Side-chain variants of a minibinder against 6,7-dimethyl-8-ribityllumazine synthase

The site studied on 6,7-dimethyl-8-ribityllumazine synthase from Actinomycetes posed a problem of mixed chemistry. Its largely helical surface placed phenylalanines, a proline and an alanine beside an arginine and two glutamates, so a binder had to cover nonpolar groups while accommodating nearby charges. All structures and binding effects described here came from computational prediction, not from laboratory measurement.

Target sequence: MTVTHARRVVVVASTWHDEAAGGLIRGAEGALGRAGVDYSLVRVSSTFHLPVVVKTAARSGADAVVALGVIVRGNSPRFEFFSEAVTSGLMAVAVETGTPVGFGVLIVDDEAQAHDRAGFADSRESKGWESAESALDALRACDELRAASGGSDVV

Starting binder sequence: SDEEEIRDIKSMFLEVLAQKLSQLADVIAEGGADMPAQAAAILQKMVFYTRIYLKYRRKKEAEAQQ

In silico complex, binder last:
């Protein structure tokens, strides 16, 4: 998938669980680099703040946003509330702004699961890569719809 | 601390409830044939998270009285 020139992607990544977050960032940057897409990286300390920062990026000219973070289950209901609030918040941003948001937030039971999805050499998945590709595909589809409606020569 | 944890958990729970209330208000305002099912699903999530929160608070109250 290839996004046209002049499109700008913002990667918003929390710093919590630094090792897995690093894998997510490398994966997202790899996918964006292969696509030849301009991007910037913004760090935020808490995954809880991803929705507000992603919304700010969307409303400040980003054509797509890739949201990266890690939520690991603990001994309290923080996991249930935290994951629901973040997931619902990111979905709301995408719908409200019309800006594609790649969902690269790992919601896992332990650090081993986070590692396994964070795109290390021995990982089963690269969620950072996948979420960036998903955001670019959504952007391409949105661009096609906008071009058809705004640039059509249909008489 | 326990006080800080309890405050954080309450804040996150209230944020989830606020999100669900906003979604419910939108569904009701939109209306349509699917509104009853959509509203019921949102209400079921609200009940689910409220029960989780109440269980947590009862646990913390019991611990404080030991």
């Amino acid at each position: 998938m290839t996004v046209t020139h002049a499109r700008r992607v913002v990667v918003v990544a929390s710093t919590w669980h630094d090792e897995a977050a690093g894998g997510l960032i490398r994966g997202a940057e790899g996918a964006l680099g292969r696509a030849g897409v301009d991007y910037s990286l913004v760090r935020v300390s808490s995954t809880f703040h991803l929705p507000v920062v992603v919304k700010t990026a969307a409303r400040s000219g980003a054509d797509a946003v890739v949201a990266l973070g890690v939520i690991v289950r603990g001994n309290s209901p923080r996991f249930e509330f935290f994951s629901e609030a973040v997931t619902s918040g990111l979905m709301a941003v995408a719908v409200e702004t019309g800006t594609p948001v790649g969902f690269g937030v790992l919601i896992v039971d332990d650090e081993a699961q986070a590692h396994d999805r964070a795109g290390f050499a021995d990982s089963r998945e690269s969620k950072g890569w996948e979420s960036a590709e998903s955001a670019l595909d959504a952007l391409r589809a949105c661009d096609e719809l906008r071009a058809a409606s705004g640039g059509s020569d249909v008489v | 601390s326990d006080e800080e944890e309890i405050r954080d958990i309450k804040s996150m729970f209230l944020e989830v409830l606020a999100q669900k209330l906003s979604q419910l208000a939108d569904v009701i305002a939109e209306g349509g044939a699917d509104m009853p099912a959509q509203a019921a699903a949102i209400l079921q999530k609200m009940v689910f998270y409220t029960r989780i929160y109440l269980k947590y608070r009862r646990k913390k109250e019991a611990e404080a009285q030991q």

The 66-residue binder approached the site with two helices. Each variant was made from, and compared with, the best design up to that point, called the baseline. Target residues are marked as such below, and all others belong to the binder.

(1) K20G and Y56Q altered both helices. K20, on the first, had packed against target E84, forming a salt bridge with it and a hydrogen bond to target S88. Y56, on the second, had rested on target P77. Owing to these mutations, the predicted complex weakened greatly. No reliable binding pose emerged. Lost polar bonds, glycine's low helix propensity or removal of the tyrosine ring could each have contributed.

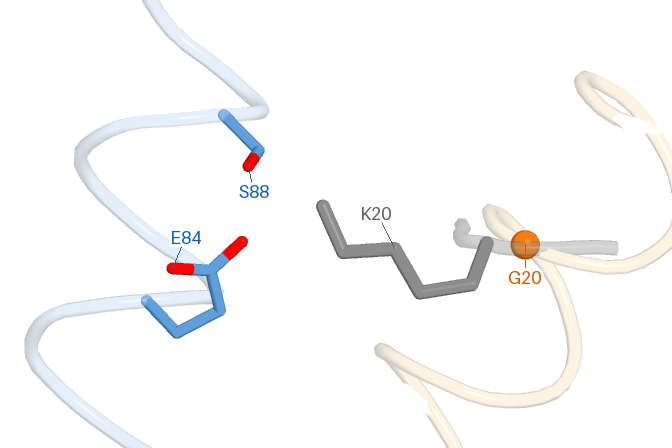
K20G is overlaid on the earlier design's pose near target E84 and S88, with the old residue gray, the new one orange and target residues blue. Each close-up shows one of several predicted models, with close polar atoms joined by dashes; the text goes by what most predictions agree on, which may be fewer bonds.

(2) I9R and Y53F changed two neighbors of target F81, of which I9 had also contacted target P77 and R78. Taken together, they were predicted to disfavor binding strongly. The binder could not be placed with confidence. A positive charge near target R78 was a plausible cause, although its effect was not separated from loss of the Y53 hydroxyl.

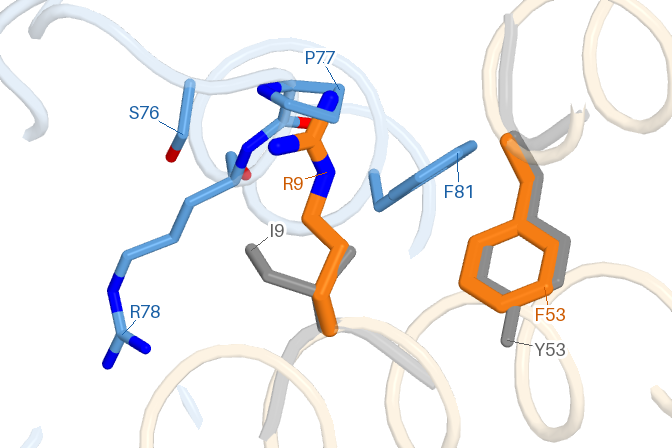
I9R and Y53F are overlaid on the earlier design's pose beside target S76, P77, R78 and F81.

(3) E5Q replaced a glutamate that grazed target S76, and I52F an isoleucine seated against target P77, E80 and F81. Against the baseline, this variant lost on predicted affinity. Its pose was uncertain, but a phenyl ring may have been too bulky for the space that isoleucine had filled.

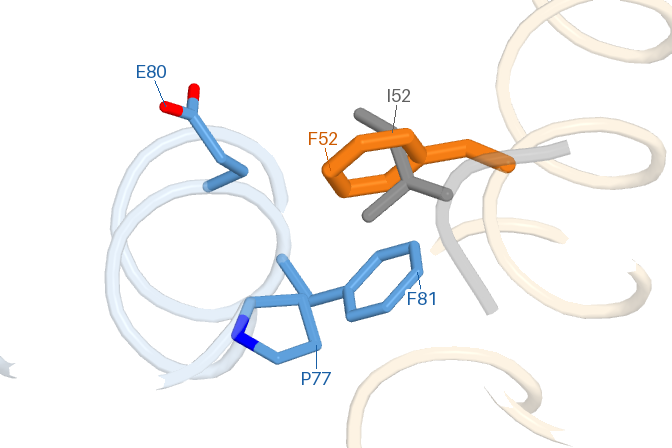
I52F is shown with target P77, E80 and F81.

(4) E15L replaced a first-helix glutamate that had only just reached target F48 and A85. The computed affinity came out ahead of the baseline's, and the mutation was carried forward. L15 packed against both residues, probably because a nonpolar side chain suited a phenyl ring and a methyl group better than a carboxylate did.

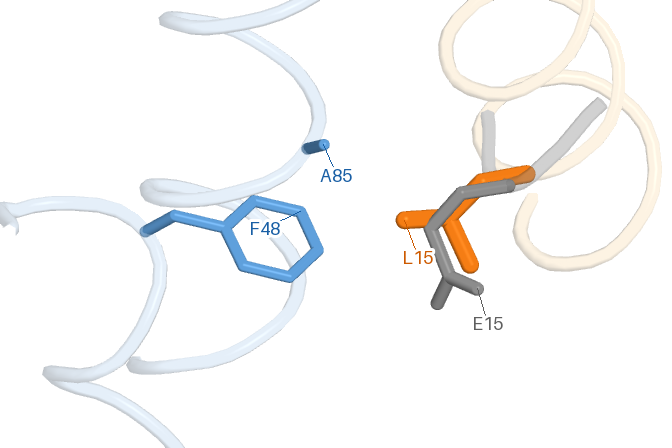
E15L is shown with target F48 and A85.

(5) F13I exchanged a first-helix ring lying against target F81 for a branched aliphatic group. Owing to this mutation, the modelled complex weakened sharply. No dependable pose was obtained. Since both residues were hydrophobic, the size or flat aromatic face of phenylalanine likely mattered.

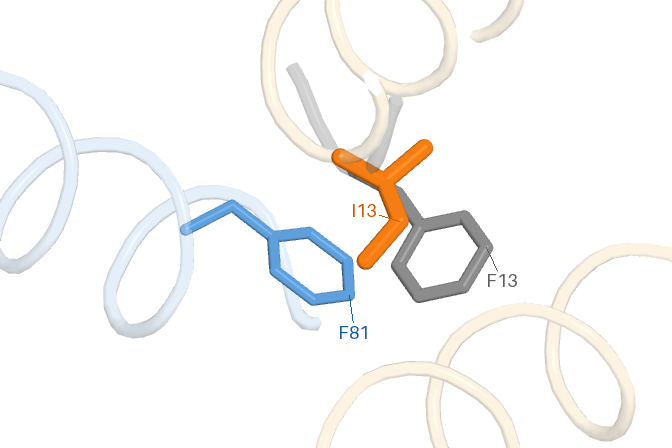
F13I is shown beside target F81.

(6) M12L changed a first-helix methionine in contact with target R78 and F82. Taken on its own, it was predicted to favor binding, and it joined E15L in the baseline. L12 kept both contacts and added target F48. Leucine may have fitted this aromatic patch more closely while giving up less flexibility on binding.

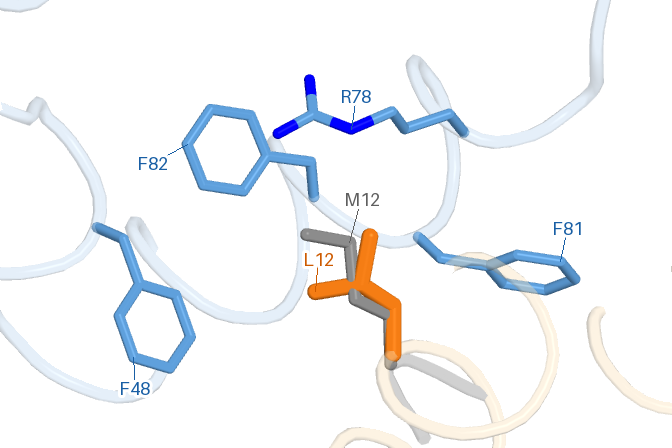
M12L is shown among target F48, R78, F81 and F82.

(7) A25E and L54V changed one residue on each helix, neither in persistent contact with the target. Against the baseline, the variant won on predicted affinity, and both mutations were retained. The new residues also lacked steady target contacts, so the interface did not explain the gain, and neither mutation could be credited individually.

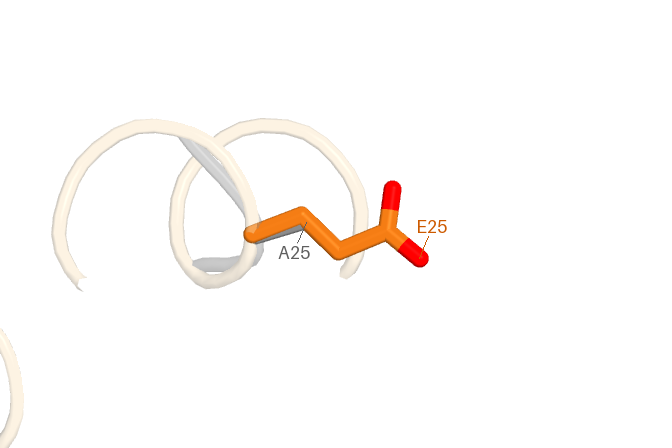
A25E is shown with no target residue near enough to draw.

(8) D8E lengthened a first-helix side chain that formed a salt bridge with target R78. The expected affinity came out about even with the baseline's, and D8 was kept. E8 made the same bridge, suggesting that this charge pair tolerated an extra methylene group.

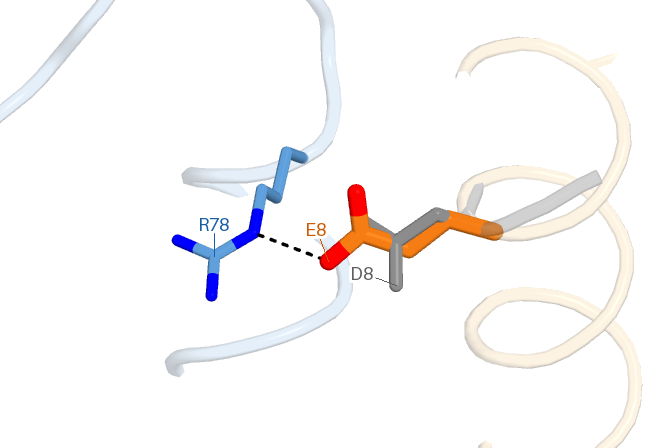
D8E is shown beside target R78.

(9) F13L and Y53T replaced two rings that had both pressed on target F81. With these mutations, the predicted complex became much weaker. L13 still packed there, whereas T53 scarcely reached it. E5 gained contacts with target S76 and R78, but L15 lost its packing on target F48 and A85, as did V16 on target E84. The smaller side chains may have let the binder shift.

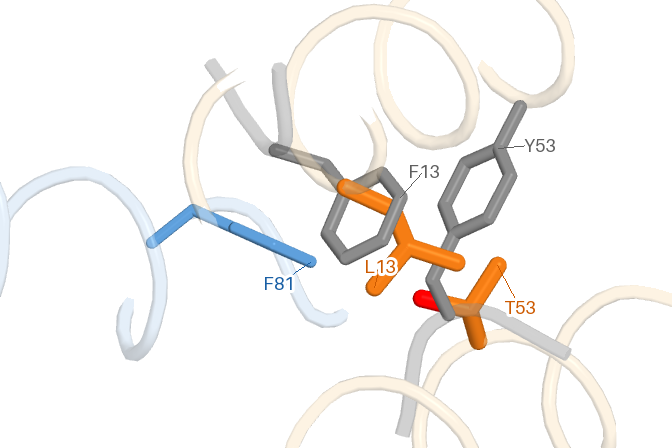
F13L and Y53T are shown around target F81.

(10) E5L was combined with Y49E. E5 had brushed target S76, while Y49, on the second helix, had covered target E80, F81 and E84 and hydrogen-bonded to the last. Together, the mutations were computed to disfavor binding heavily. L5 remained peripheral, and E49 kept only the packing on target F81 while bringing a negative charge close to target E84. K45 gained a salt bridge to that glutamate, but K20 and I52 each lost some packing. Repulsion and loss of the ring were the likely causes.

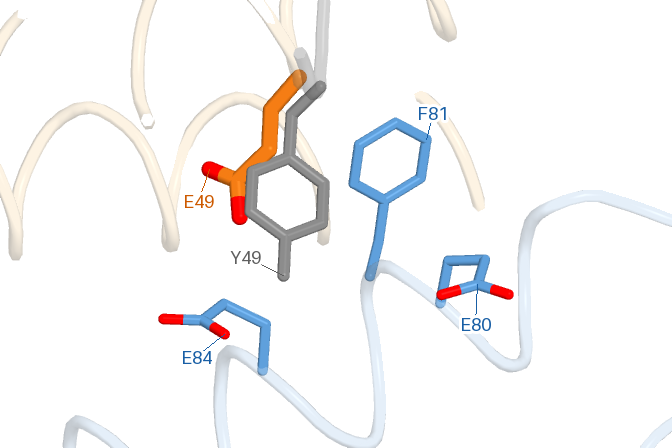
Y49E is shown with target E80, F81 and E84.

(11) I9M and Q19I both lay on the first helix. I9 had contacted target P77, R78 and F81, while Q19 had rested on target A85 and S88 and hydrogen-bonded to the alanine's backbone. Against the baseline, the variant lost by a wide margin on modelled affinity. Both new residues kept their packing partners, and L12 gained target F81. However, the hydrogen bond disappeared, along with the D8 salt bridge and the packing of L15 and V16 on target A85. Either mutation could have unsettled the helix.

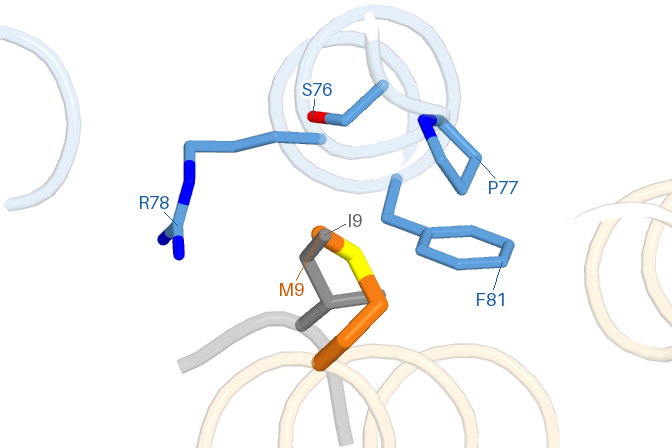
I9M is shown with target S76, P77, R78 and F81.

(12) F13V put valine in place of the ring adjoining target F81. The predicted affinity came out far behind the baseline's. V13 still touched that residue, so contact alone seemed insufficient. As with isoleucine, a smaller, β-branched side chain probably could not reproduce the packing between two rings.

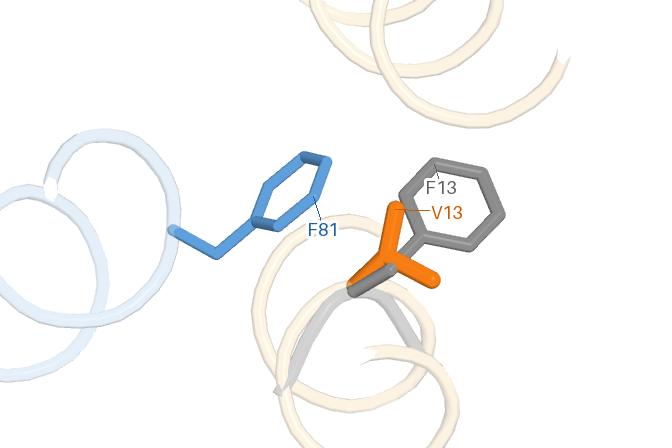
F13V is shown beside target F81.

(13) D8Y and V16F introduced two rings into the first helix. D8 had paired with target R78, and V16 had sat against target F81, E84 and A85. Owing to these mutations, the computed complex weakened severely. No pose could be assigned confidently. Tyrosine could not supply the salt bridge, and F16 may have crowded the center of the interface.

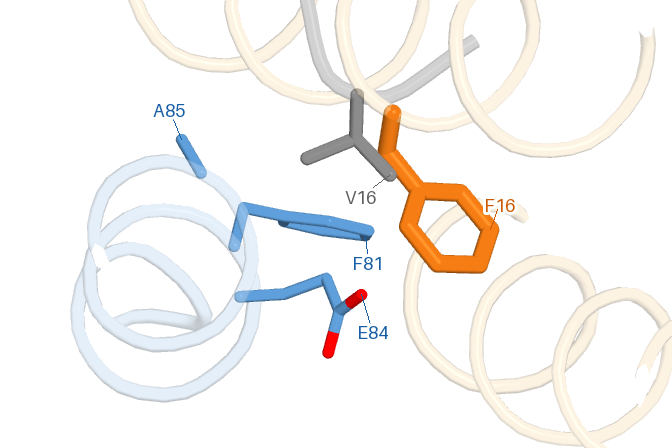
V16F is shown with target F81, E84 and A85.

(14) Q23E placed a charge at a first-helix position that lightly touched target S88. Taken on its own, it appeared roughly binding-neutral in the prediction and was not adopted. E23 made the same marginal contact, probably remaining too exposed to solvent for its charge to matter.

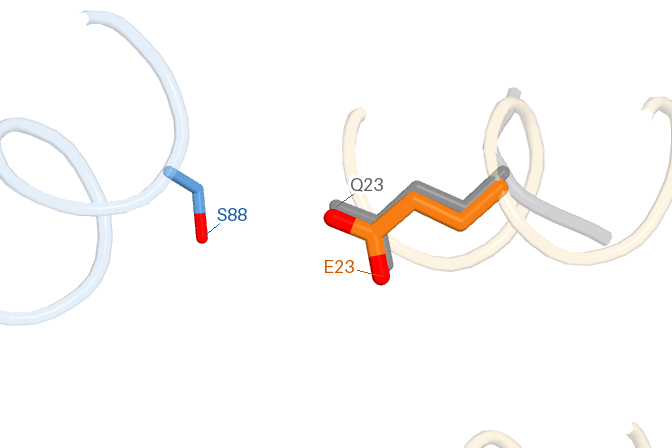
Q23E is shown near target S88.

(15) F13I was paired with Q19F. F13 had met target F81, and Q19 had contacted target S88 and A85, including the latter's backbone. Against the baseline, the variant lost heavily on expected affinity. I13 packed against target F81, but F19 retained only target S88. K20 lost its hydrogen bond and its packing on target E84, and I52 lost target E80. Because F13I alone had caused a large predicted loss, the contribution of Q19F remained unclear.

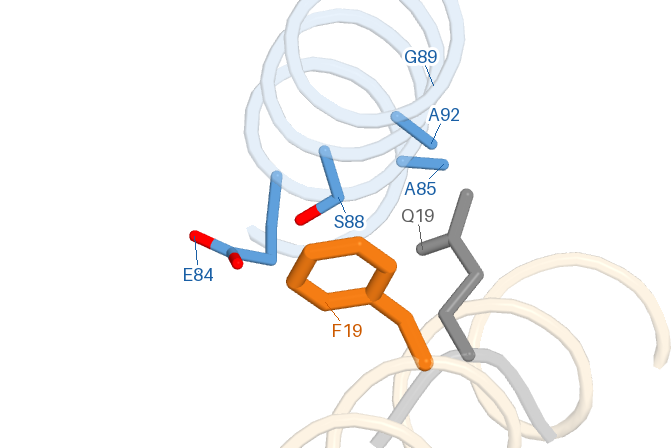
Q19F is shown with target E84, A85, S88, G89 and A92.

(16) Y56R replaced the second-helix tyrosine resting on target P77. The modelled affinity fell far behind the baseline's. The binder's placement was unresolved. Aromatic faces often stack well on proline, and a flexible, charged arginine was probably a poor substitute.

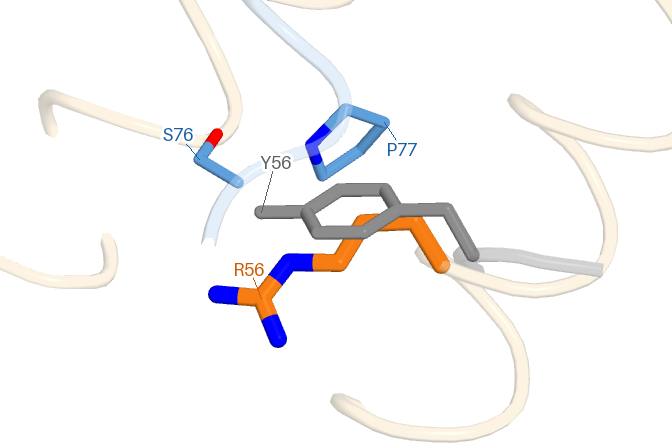
Y56R is shown with target S76 and P77.

(17) I52V shortened by one carbon the side chain contacting target P77, E80 and F81. Owing to this mutation, the predicted complex weakened. V52 retained target P77 and F81 but no longer packed against target E80, suggesting that isoleucine's extra reach was useful.

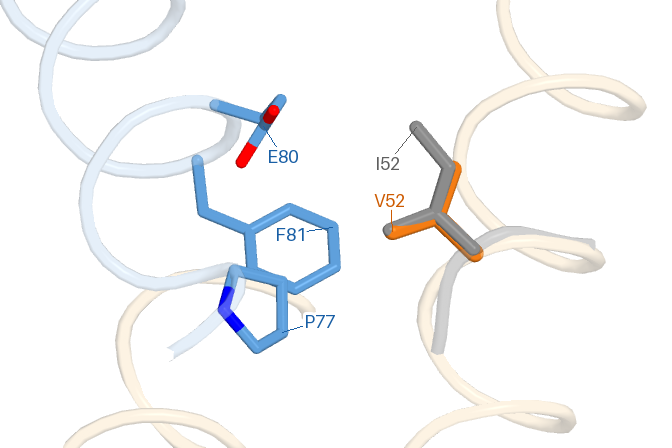
I52V is shown with target P77, E80 and F81.

(18) I52R and R58E altered the second helix, where I52 had lain against target P77, E80 and F81 and R58 had made no lasting target contact. Taken together, they were predicted to disfavor binding strongly. R52 kept the other contacts but exchanged packing on target E80 for a salt bridge, while E58 stayed unengaged. The bridge may not have repaid the cost of partly burying a charge, although R58E could also have contributed.

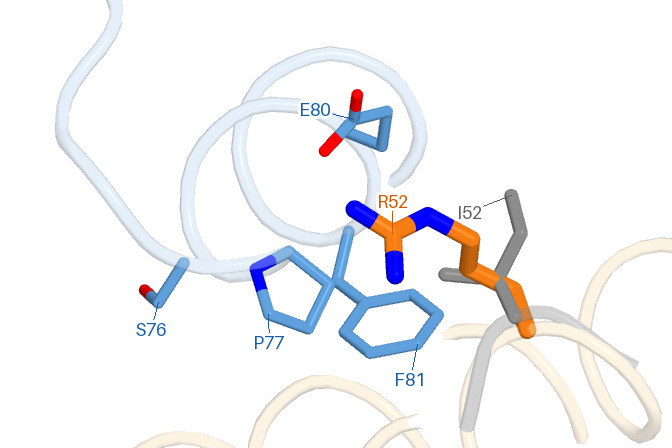
I52R is shown with target S76, P77, E80 and F81.

The best design overall was variant 7, carrying M12L, E15L, A25E and L54V. It was predicted to bind far better than the starting design, and its interface was modelled with confidence.

Final binder sequence: SDEEEIRDIKSLFLLVLAQKLSQLEDVIAEGGADMPAQAAAILQKMVFYTRIYVKYRRKKEAEAQQ

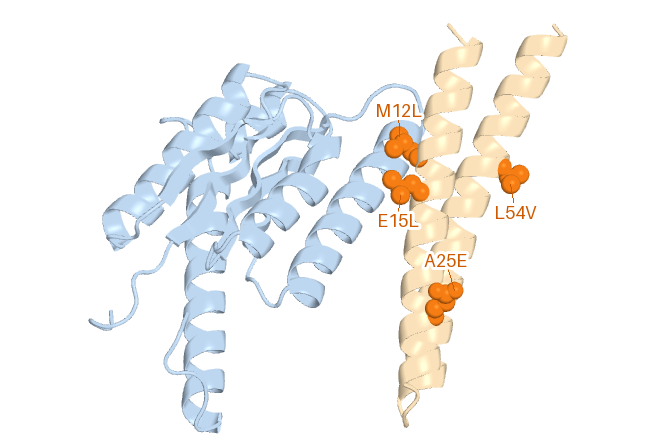
The final complex is shown with the target pale blue, the binder pale orange and side chains that differ from the start as orange spheres.

The predictions favored a binder that surrounded target F81 with I9, F13, V16, Y49, I52 and Y53. Single mutations supported phenylalanine at position 13, isoleucine over valine at 52, and tyrosine over arginine at 56, against target P77. They also favored leucines at 12 and 15, which extended the nonpolar contact to target F48. Polar partners bordered this core: either acidic residue at 8 for target R78, Q19 for the backbone of target A85, and K20 and Y49 for target E84. Evidence for keeping I9, V16, Q19, K20, Y49 and Y53 was less direct, because each was changed only alongside another residue.

On these predictions, the changes to avoid were replacing interface rings with smaller or charged groups, adding bulk at 16 or 52, and placing arginine at 9 or 52 or an acid at 49, though several of these cautions rested on paired mutations. New salt bridges did not rescue variants that had lost packing. The favored surface was a closely fitted set of aromatic and aliphatic side chains, with complementary charges at its edge.